# Side-chain replacements in an antibody Fv designed against a MerR family regulator

The target was a MerR family transcriptional regulator from Sporosarcina.

Target sequence: MGKDKLRIGELADIAGVSKRTIDYYTNLNLLKPSRSDTGYRLFELSDVEQLDKISHLKGKGFSLEEINEKLAFPDTSEQVLEKALLVKSNLQELLVLLKRAERENSSIKESITHDTLPVIQALLQLLV

Starting Fv, numbered sequentially along each chain: VH: QVQLVQSGAEVKKPGASVKVSCKASGYDINTQNIHWVRQAPGQGLEWMGRIHPKYAYTKYAPRLQDRVTMTRDTSTSTVYMELSSLRSEDTAVYYCARLGLTSEDPEENKAYWGQGTTVTVSS VL: DVVMTQSPLSLPVTLGQPASISCKSSQSVQDVFGENLLNWFQQRPGQSPRRLIYKASNRDSGVPDRFSGSGSGTDFTLKISRVEAEDVGVYYCMQYQFIPYTFGQGTRLEIK

All structures and binding outcomes described here were computed, and none was measured experimentally.

## Round 1: heavy-chain Y57W

Heavy-chain Y57, in CDR-H2, rested against target I14 and V48. When Y57W enlarged its ring, predicted affinity fell, and the starting design remained the current lead. Tryptophan kept both contacts and also reached target L45 and E49. Touching more of the target was therefore not enough, perhaps because the bulky indole fitted poorly against these helices.

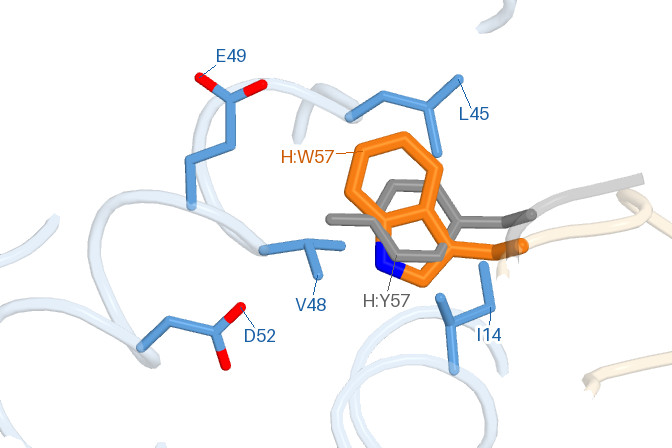
Heavy-chain Y57W, with the old side chain in gray, the new one in orange, and target I14, L45, V48, E49 and D52 in blue. Here and below, any dashes link polar atoms that lie close in one sampled model; the text counts only contacts that most of the models share.

## Round 2: light-chain D31K/Y101L

Light-chain D31 (CDR-L1) grazed target T21, and light-chain Y101 (CDR-L3) only just reached target G16. D31K/Y101L scored far below the current lead. The complex could not be modelled reliably, so no contacts explained the loss. One possibility was that the charge reversal at position 31 was unfavorable near the target's basic R20 and K58.

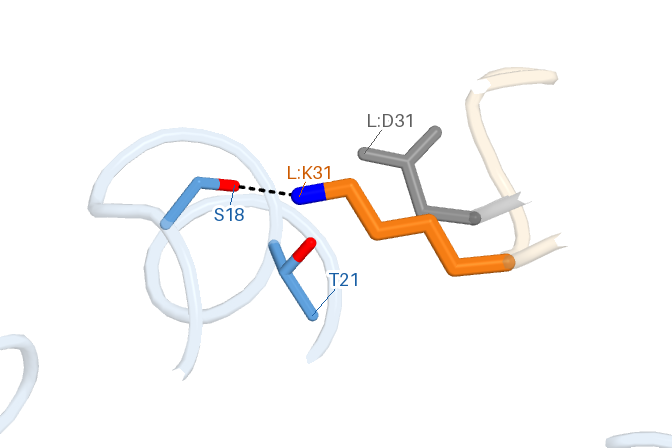
Light-chain D31K beside target S18 and T21.

## Round 3: light-chain V32M/Y101L

Light-chain Y101L was next paired with V32M, at a CDR-L1 valine lying against target Y24 and Y25. The pair was predicted to be neutral and was not retained. Methionine added target T21 to those contacts, while leucine made no lasting contact. Heavy-chain T102 gained a hydrogen bond to target D13, and light-chain F98 left target G59. Although opposing effects might have cancelled, the result pointed to D31K as the likelier problem in round 2.

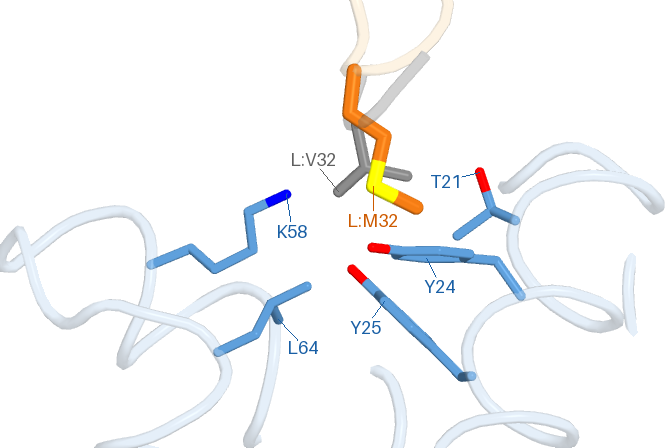
Light-chain V32M among target T21, Y24, Y25, K58 and L64.

## Round 4: heavy-chain K59N and light-chain D31N

Heavy-chain K59, in CDR-H2, formed a salt bridge with target D52, while light-chain D31 skirted target T21. With asparagine at both positions, the Fv was predicted to bind more weakly. No dependable structure emerged. Neutral asparagine could not have preserved the salt bridge, a plausible cost, but the effects of the two replacements could not be separated.

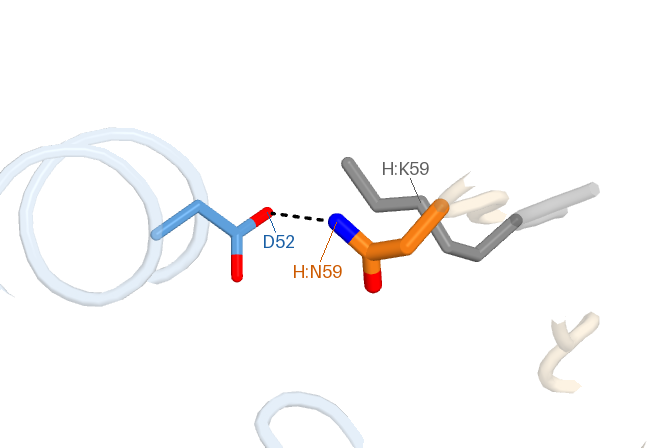
Heavy-chain K59N opposite target D52.

## Round 5: heavy-chain T102R and light-chain D31H

Heavy-chain T102, in CDR-H3, lay against the target loop at G16 and V17. T102R, combined with light-chain D31H near target T21, was predicted to be deleterious. The binding geometry was uncertain. Arginine may have been too long for a site so near the target backbone, and the loss of the light-chain carboxylate may also have mattered.

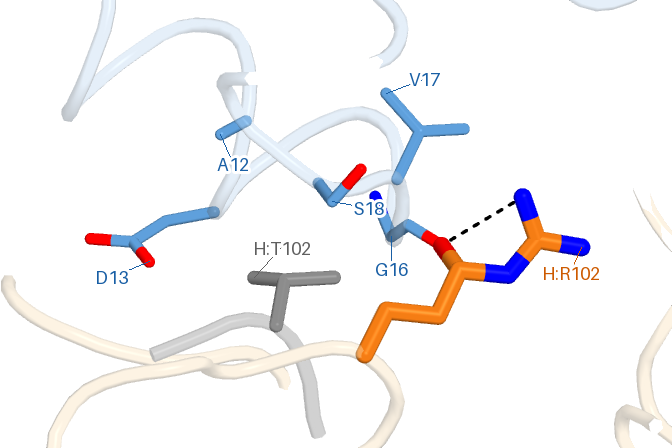
Heavy-chain T102R with target A12, D13, G16, V17 and S18.

## Round 6: light-chain D31L

Light-chain D31L alone exchanged the aspartate bordering target T21 for a nonpolar residue of similar size. It scored below the current lead, which was still the starting design. Leucine touched T21 just as faintly, so direct contacts did not account for the difference. Aspartate may have supported the shape of CDR-L1 or complemented positive charge on the target at longer range.

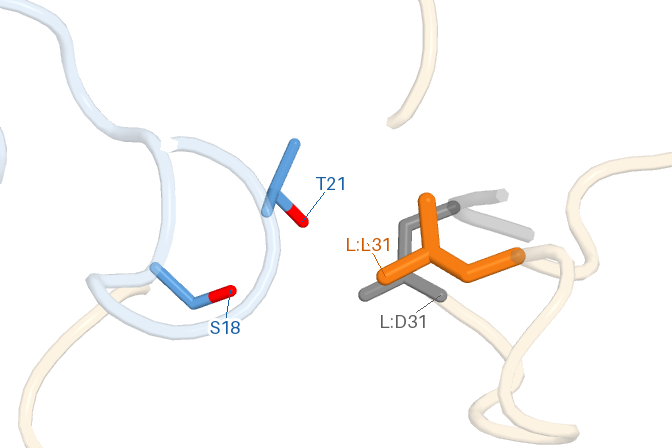
Light-chain D31L near target S18 and T21.

## Round 7: light-chain F33M

Light-chain F33, in CDR-L1, covered R20, T21 and Y24 on a target helix. Predicted affinity rose with F33M, and this variant became the current lead. Methionine kept the same partners, and light-chain E35 gained a salt bridge with target R20. The flexible side chain probably followed the helix surface more easily than a rigid ring, and may have left room for that ion pair.

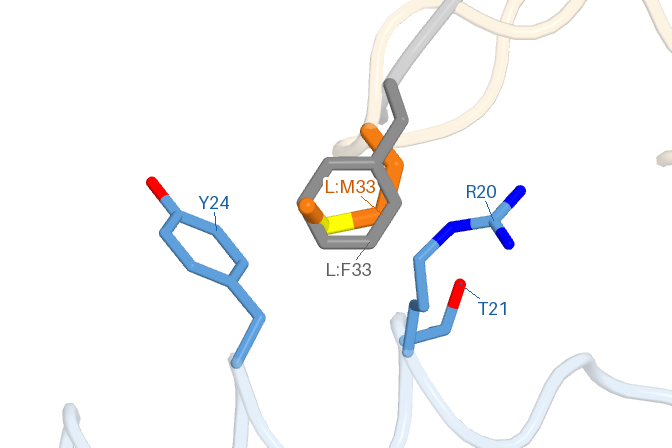
Light-chain F33M against target R20, T21 and Y24.

## Round 8: heavy-chain T102E and light-chain V32T

In the current lead, heavy-chain T102 met target G16 and V17, and light-chain V32 nestled among target T21, Y24, Y25 and K58. Making both more polar, through T102E and V32T, was expected to reduce affinity, and neither was kept.

Glutamate lost the loop packing and merely brushed target S18. Threonine stayed against target Y24 and Y25 and formed hydrogen bonds to Y25 and K58. Elsewhere, heavy-chain L101 met target D13, and light-chain F98 parted from target K58. The new hydrogen bonds apparently did not repay the lost packing or the cost of drawing polar groups out of water.

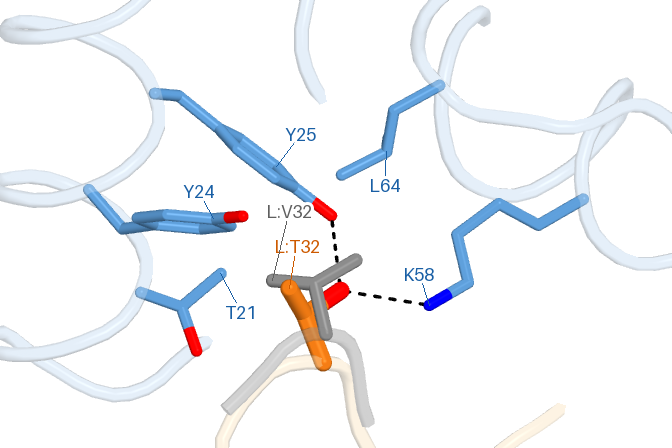
Light-chain V32T surrounded by target T21, Y24, Y25, K58 and L64.

## Round 9: heavy-chain T31N

Heavy-chain T31, in CDR-H1, made only glancing contact with target D13. T31N left predicted affinity about the same, and the current lead stood. Asparagine was equally marginal, suggesting that either small polar residue suited this edge of the interface.

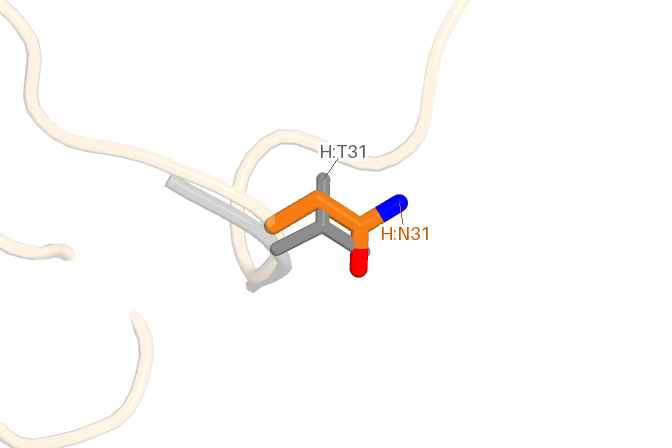
Heavy-chain T31N, with no target residue close enough to be drawn.

## Round 10: heavy-chain N33D and light-chain D31G

Heavy-chain N33, in CDR-H1, formed a hydrogen bond to the backbone of target D13, while light-chain D31 lightly touched target S18 and T21. Together, N33D and D31G were predicted to be strongly deleterious. The hydrogen bond disappeared and the glycine scarcely reached target K58, although heavy-chain Y55 gained contact with target E10. Aspartate lacks the amide donor of asparagine and would place a negative charge beside target D13. Glycine may also have loosened CDR-L1, so either replacement could have contributed.

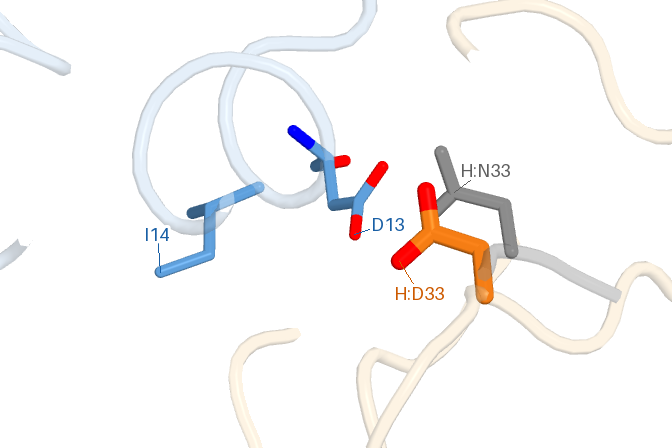
Heavy-chain N33D next to target D13 and I14.

## Round 11: light-chain D31W

Light-chain D31W put a large aromatic residue where aspartate had bordered target S18 and T21. The variant was predicted to bind far more weakly than the current lead, and yielded no trustworthy model of the complex. Considered alongside D31L, it suggested that losing aspartate was costly in itself and that bulk added a further penalty.

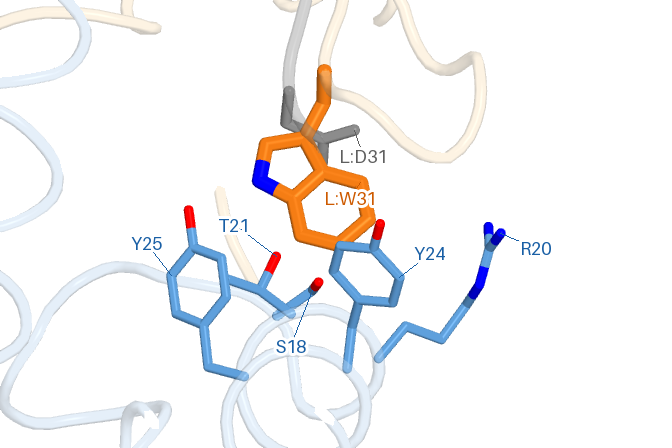
Light-chain D31W with target S18, R20, T21, Y24 and Y25.

## Round 12: light-chain Q97G/I99L

In CDR-L3, light-chain Q97 skimmed target S55 and K58, and light-chain I99 had no consistent partner. Q97G/I99L scored above the current lead, and both replacements were carried forward. Glycine only grazed target S55, as leucine did target D52. Heavy-chain Y55 gained packing against target L45, while heavy-chain R50 lost a hydrogen bond to the backbone of target I14. These contacts offered no clear explanation, though an altered loop might have let the Fv settle differently.

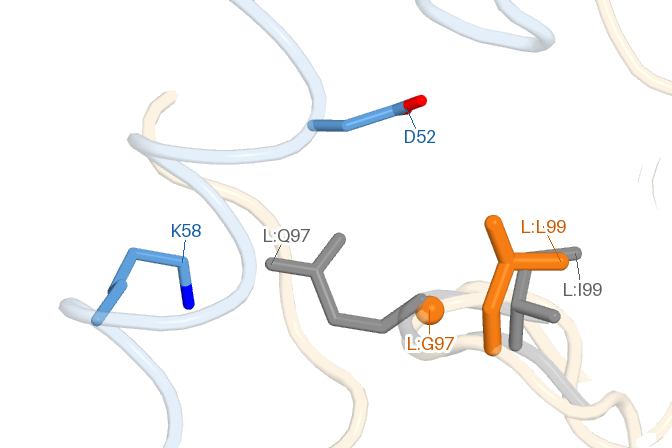
Light-chain Q97G/I99L near target D52 and K58.

## Round 13: heavy-chain H52F

Heavy-chain H52, in CDR-H2, leaned on target D13 and I14. H52F was predicted to be beneficial and joined the current lead. Phenylalanine held the same contacts, and nearby heavy-chain Y55 gained packing against target E10. A nonpolar ring probably matched the I14 side chain better than the polar imidazole had.

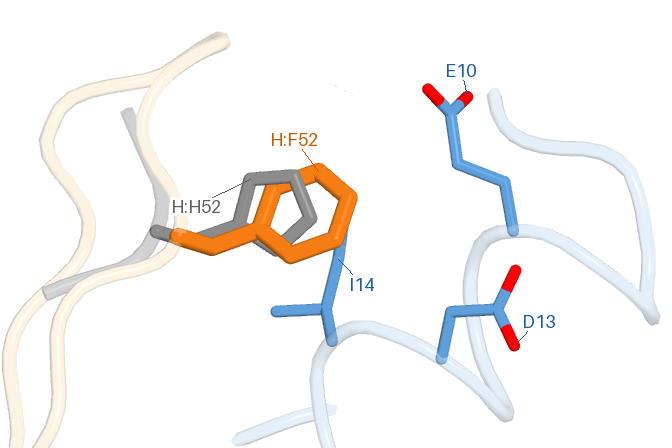
Heavy-chain H52F facing target E10, D13 and I14.

## Round 14: heavy-chain Y57V/T102V

In the current lead, heavy-chain Y57 touched target I14 and V48 and formed a hydrogen bond to E49, while heavy-chain T102 still lay on target G16 and V17. Y57V/T102V was expected to enhance affinity, and the pair was adopted.

V57 retained only the I14 contact, and V102 preserved the loop packing. Heavy-chain E104 gained a salt bridge with target K19, whereas the backbone of light-chain G97 lost a hydrogen bond to target S55. Valine has the shape of threonine without its hydroxyl, which may have suited the loop, and a large ring at position 57 seemed dispensable. Neither replacement could be credited alone.

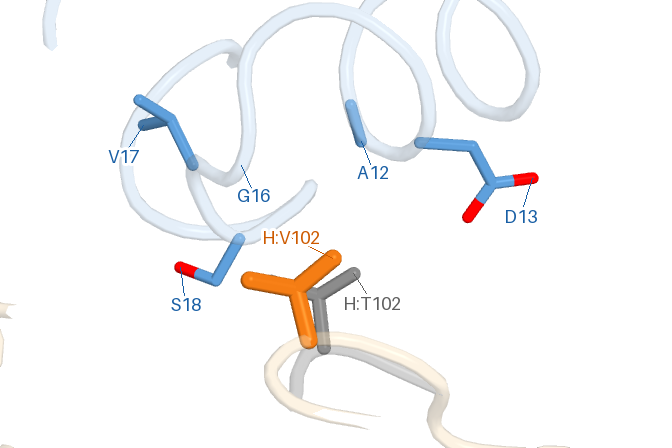
Heavy-chain T102V alongside target A12, D13, G16, V17 and S18.

## Round 15: heavy-chain T31Y and light-chain F98M

Heavy-chain T31 sat at the fringe of target D13, and light-chain F98, in CDR-L3, lay over target G59. With T31Y and F98M, predicted affinity fell sharply, and the current lead was kept. Tyrosine still hardly touched D13 and methionine still met G59, but the salt bridge from heavy-chain E104 to target K19 was lost. The local contacts left the size of the fall unexplained. A flat ring may have covered the glycine better, or tyrosine may have disturbed the heavy-chain loops.

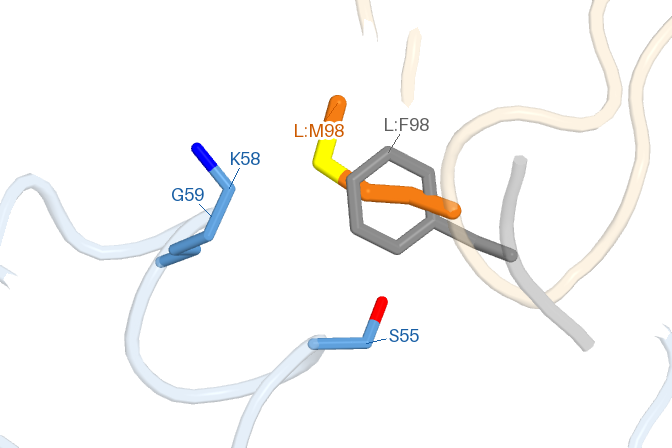
Light-chain F98M with target S55, K58 and G59.

## The final design and what the predictions favored

The best design was that of round 14, which scored far above the start and had a confidently modelled interface. It carried heavy-chain H52F/Y57V/T102V and light-chain F33M/Q97G/I99L.

Final Fv: VH: QVQLVQSGAEVKKPGASVKVSCKASGYDINTQNIHWVRQAPGQGLEWMGRIFPKYAVTKYAPRLQDRVTMTRDTSTSTVYMELSSLRSEDTAVYYCARLGLVSEDPEENKAYWGQGTTVTVSS VL: DVVMTQSPLSLPVTLGQPASISCKSSQSVQDVMGENLLNWFQQRPGQSPRRLIYKASNRDSGVPDRFSGSGSGTDFTLKISRVEAEDVGVYYCMQYGFLPYTFGQGTRLEIK

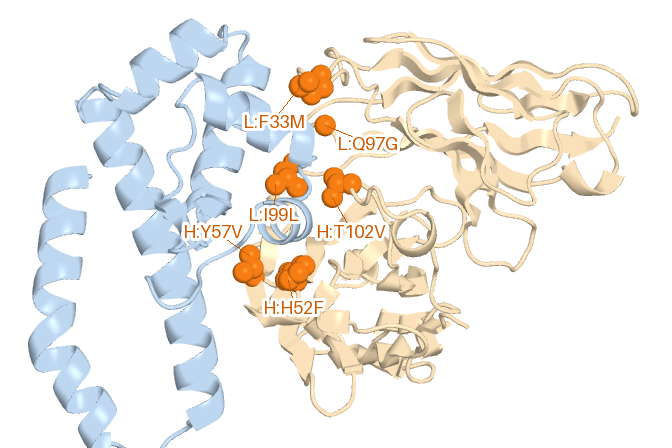
The final complex, with the target in pale blue, the Fv in pale orange and the side chains that differ from the start as orange spheres.

The predictions favored nonpolar cover for target I14, supplied by aromatic heavy-chain F52 and Y55 and compact V57, with a small uncharged residue at heavy-chain 102 against target G16 and V17. Around this patch, heavy-chain N33 and R50 formed hydrogen bonds to the target backbone from D13 to A15. Complementary charges paired heavy-chain K54 with target E10, heavy-chain K59 with target E49 and D52, and heavy-chain E104 with target K19. On the light chain, the preferred design placed hydrophobic V32 and flexible M33 around target T21 and Y24, and aromatic F98 over target G59, flanked by the jointly introduced G97 and L99.

The predictions disfavored tryptophan at heavy-chain 57 and every variant that replaced light-chain D31, despite that residue's slight contact. Less certainly, since the evidence came from paired replacements, they argued against long charged residues at heavy-chain 102, an acid at heavy-chain 33, removal of the heavy-chain K59 charge, threonine at light-chain 32, and the combination of a bulky residue at heavy-chain 31 with loss of the light-chain F98 ring.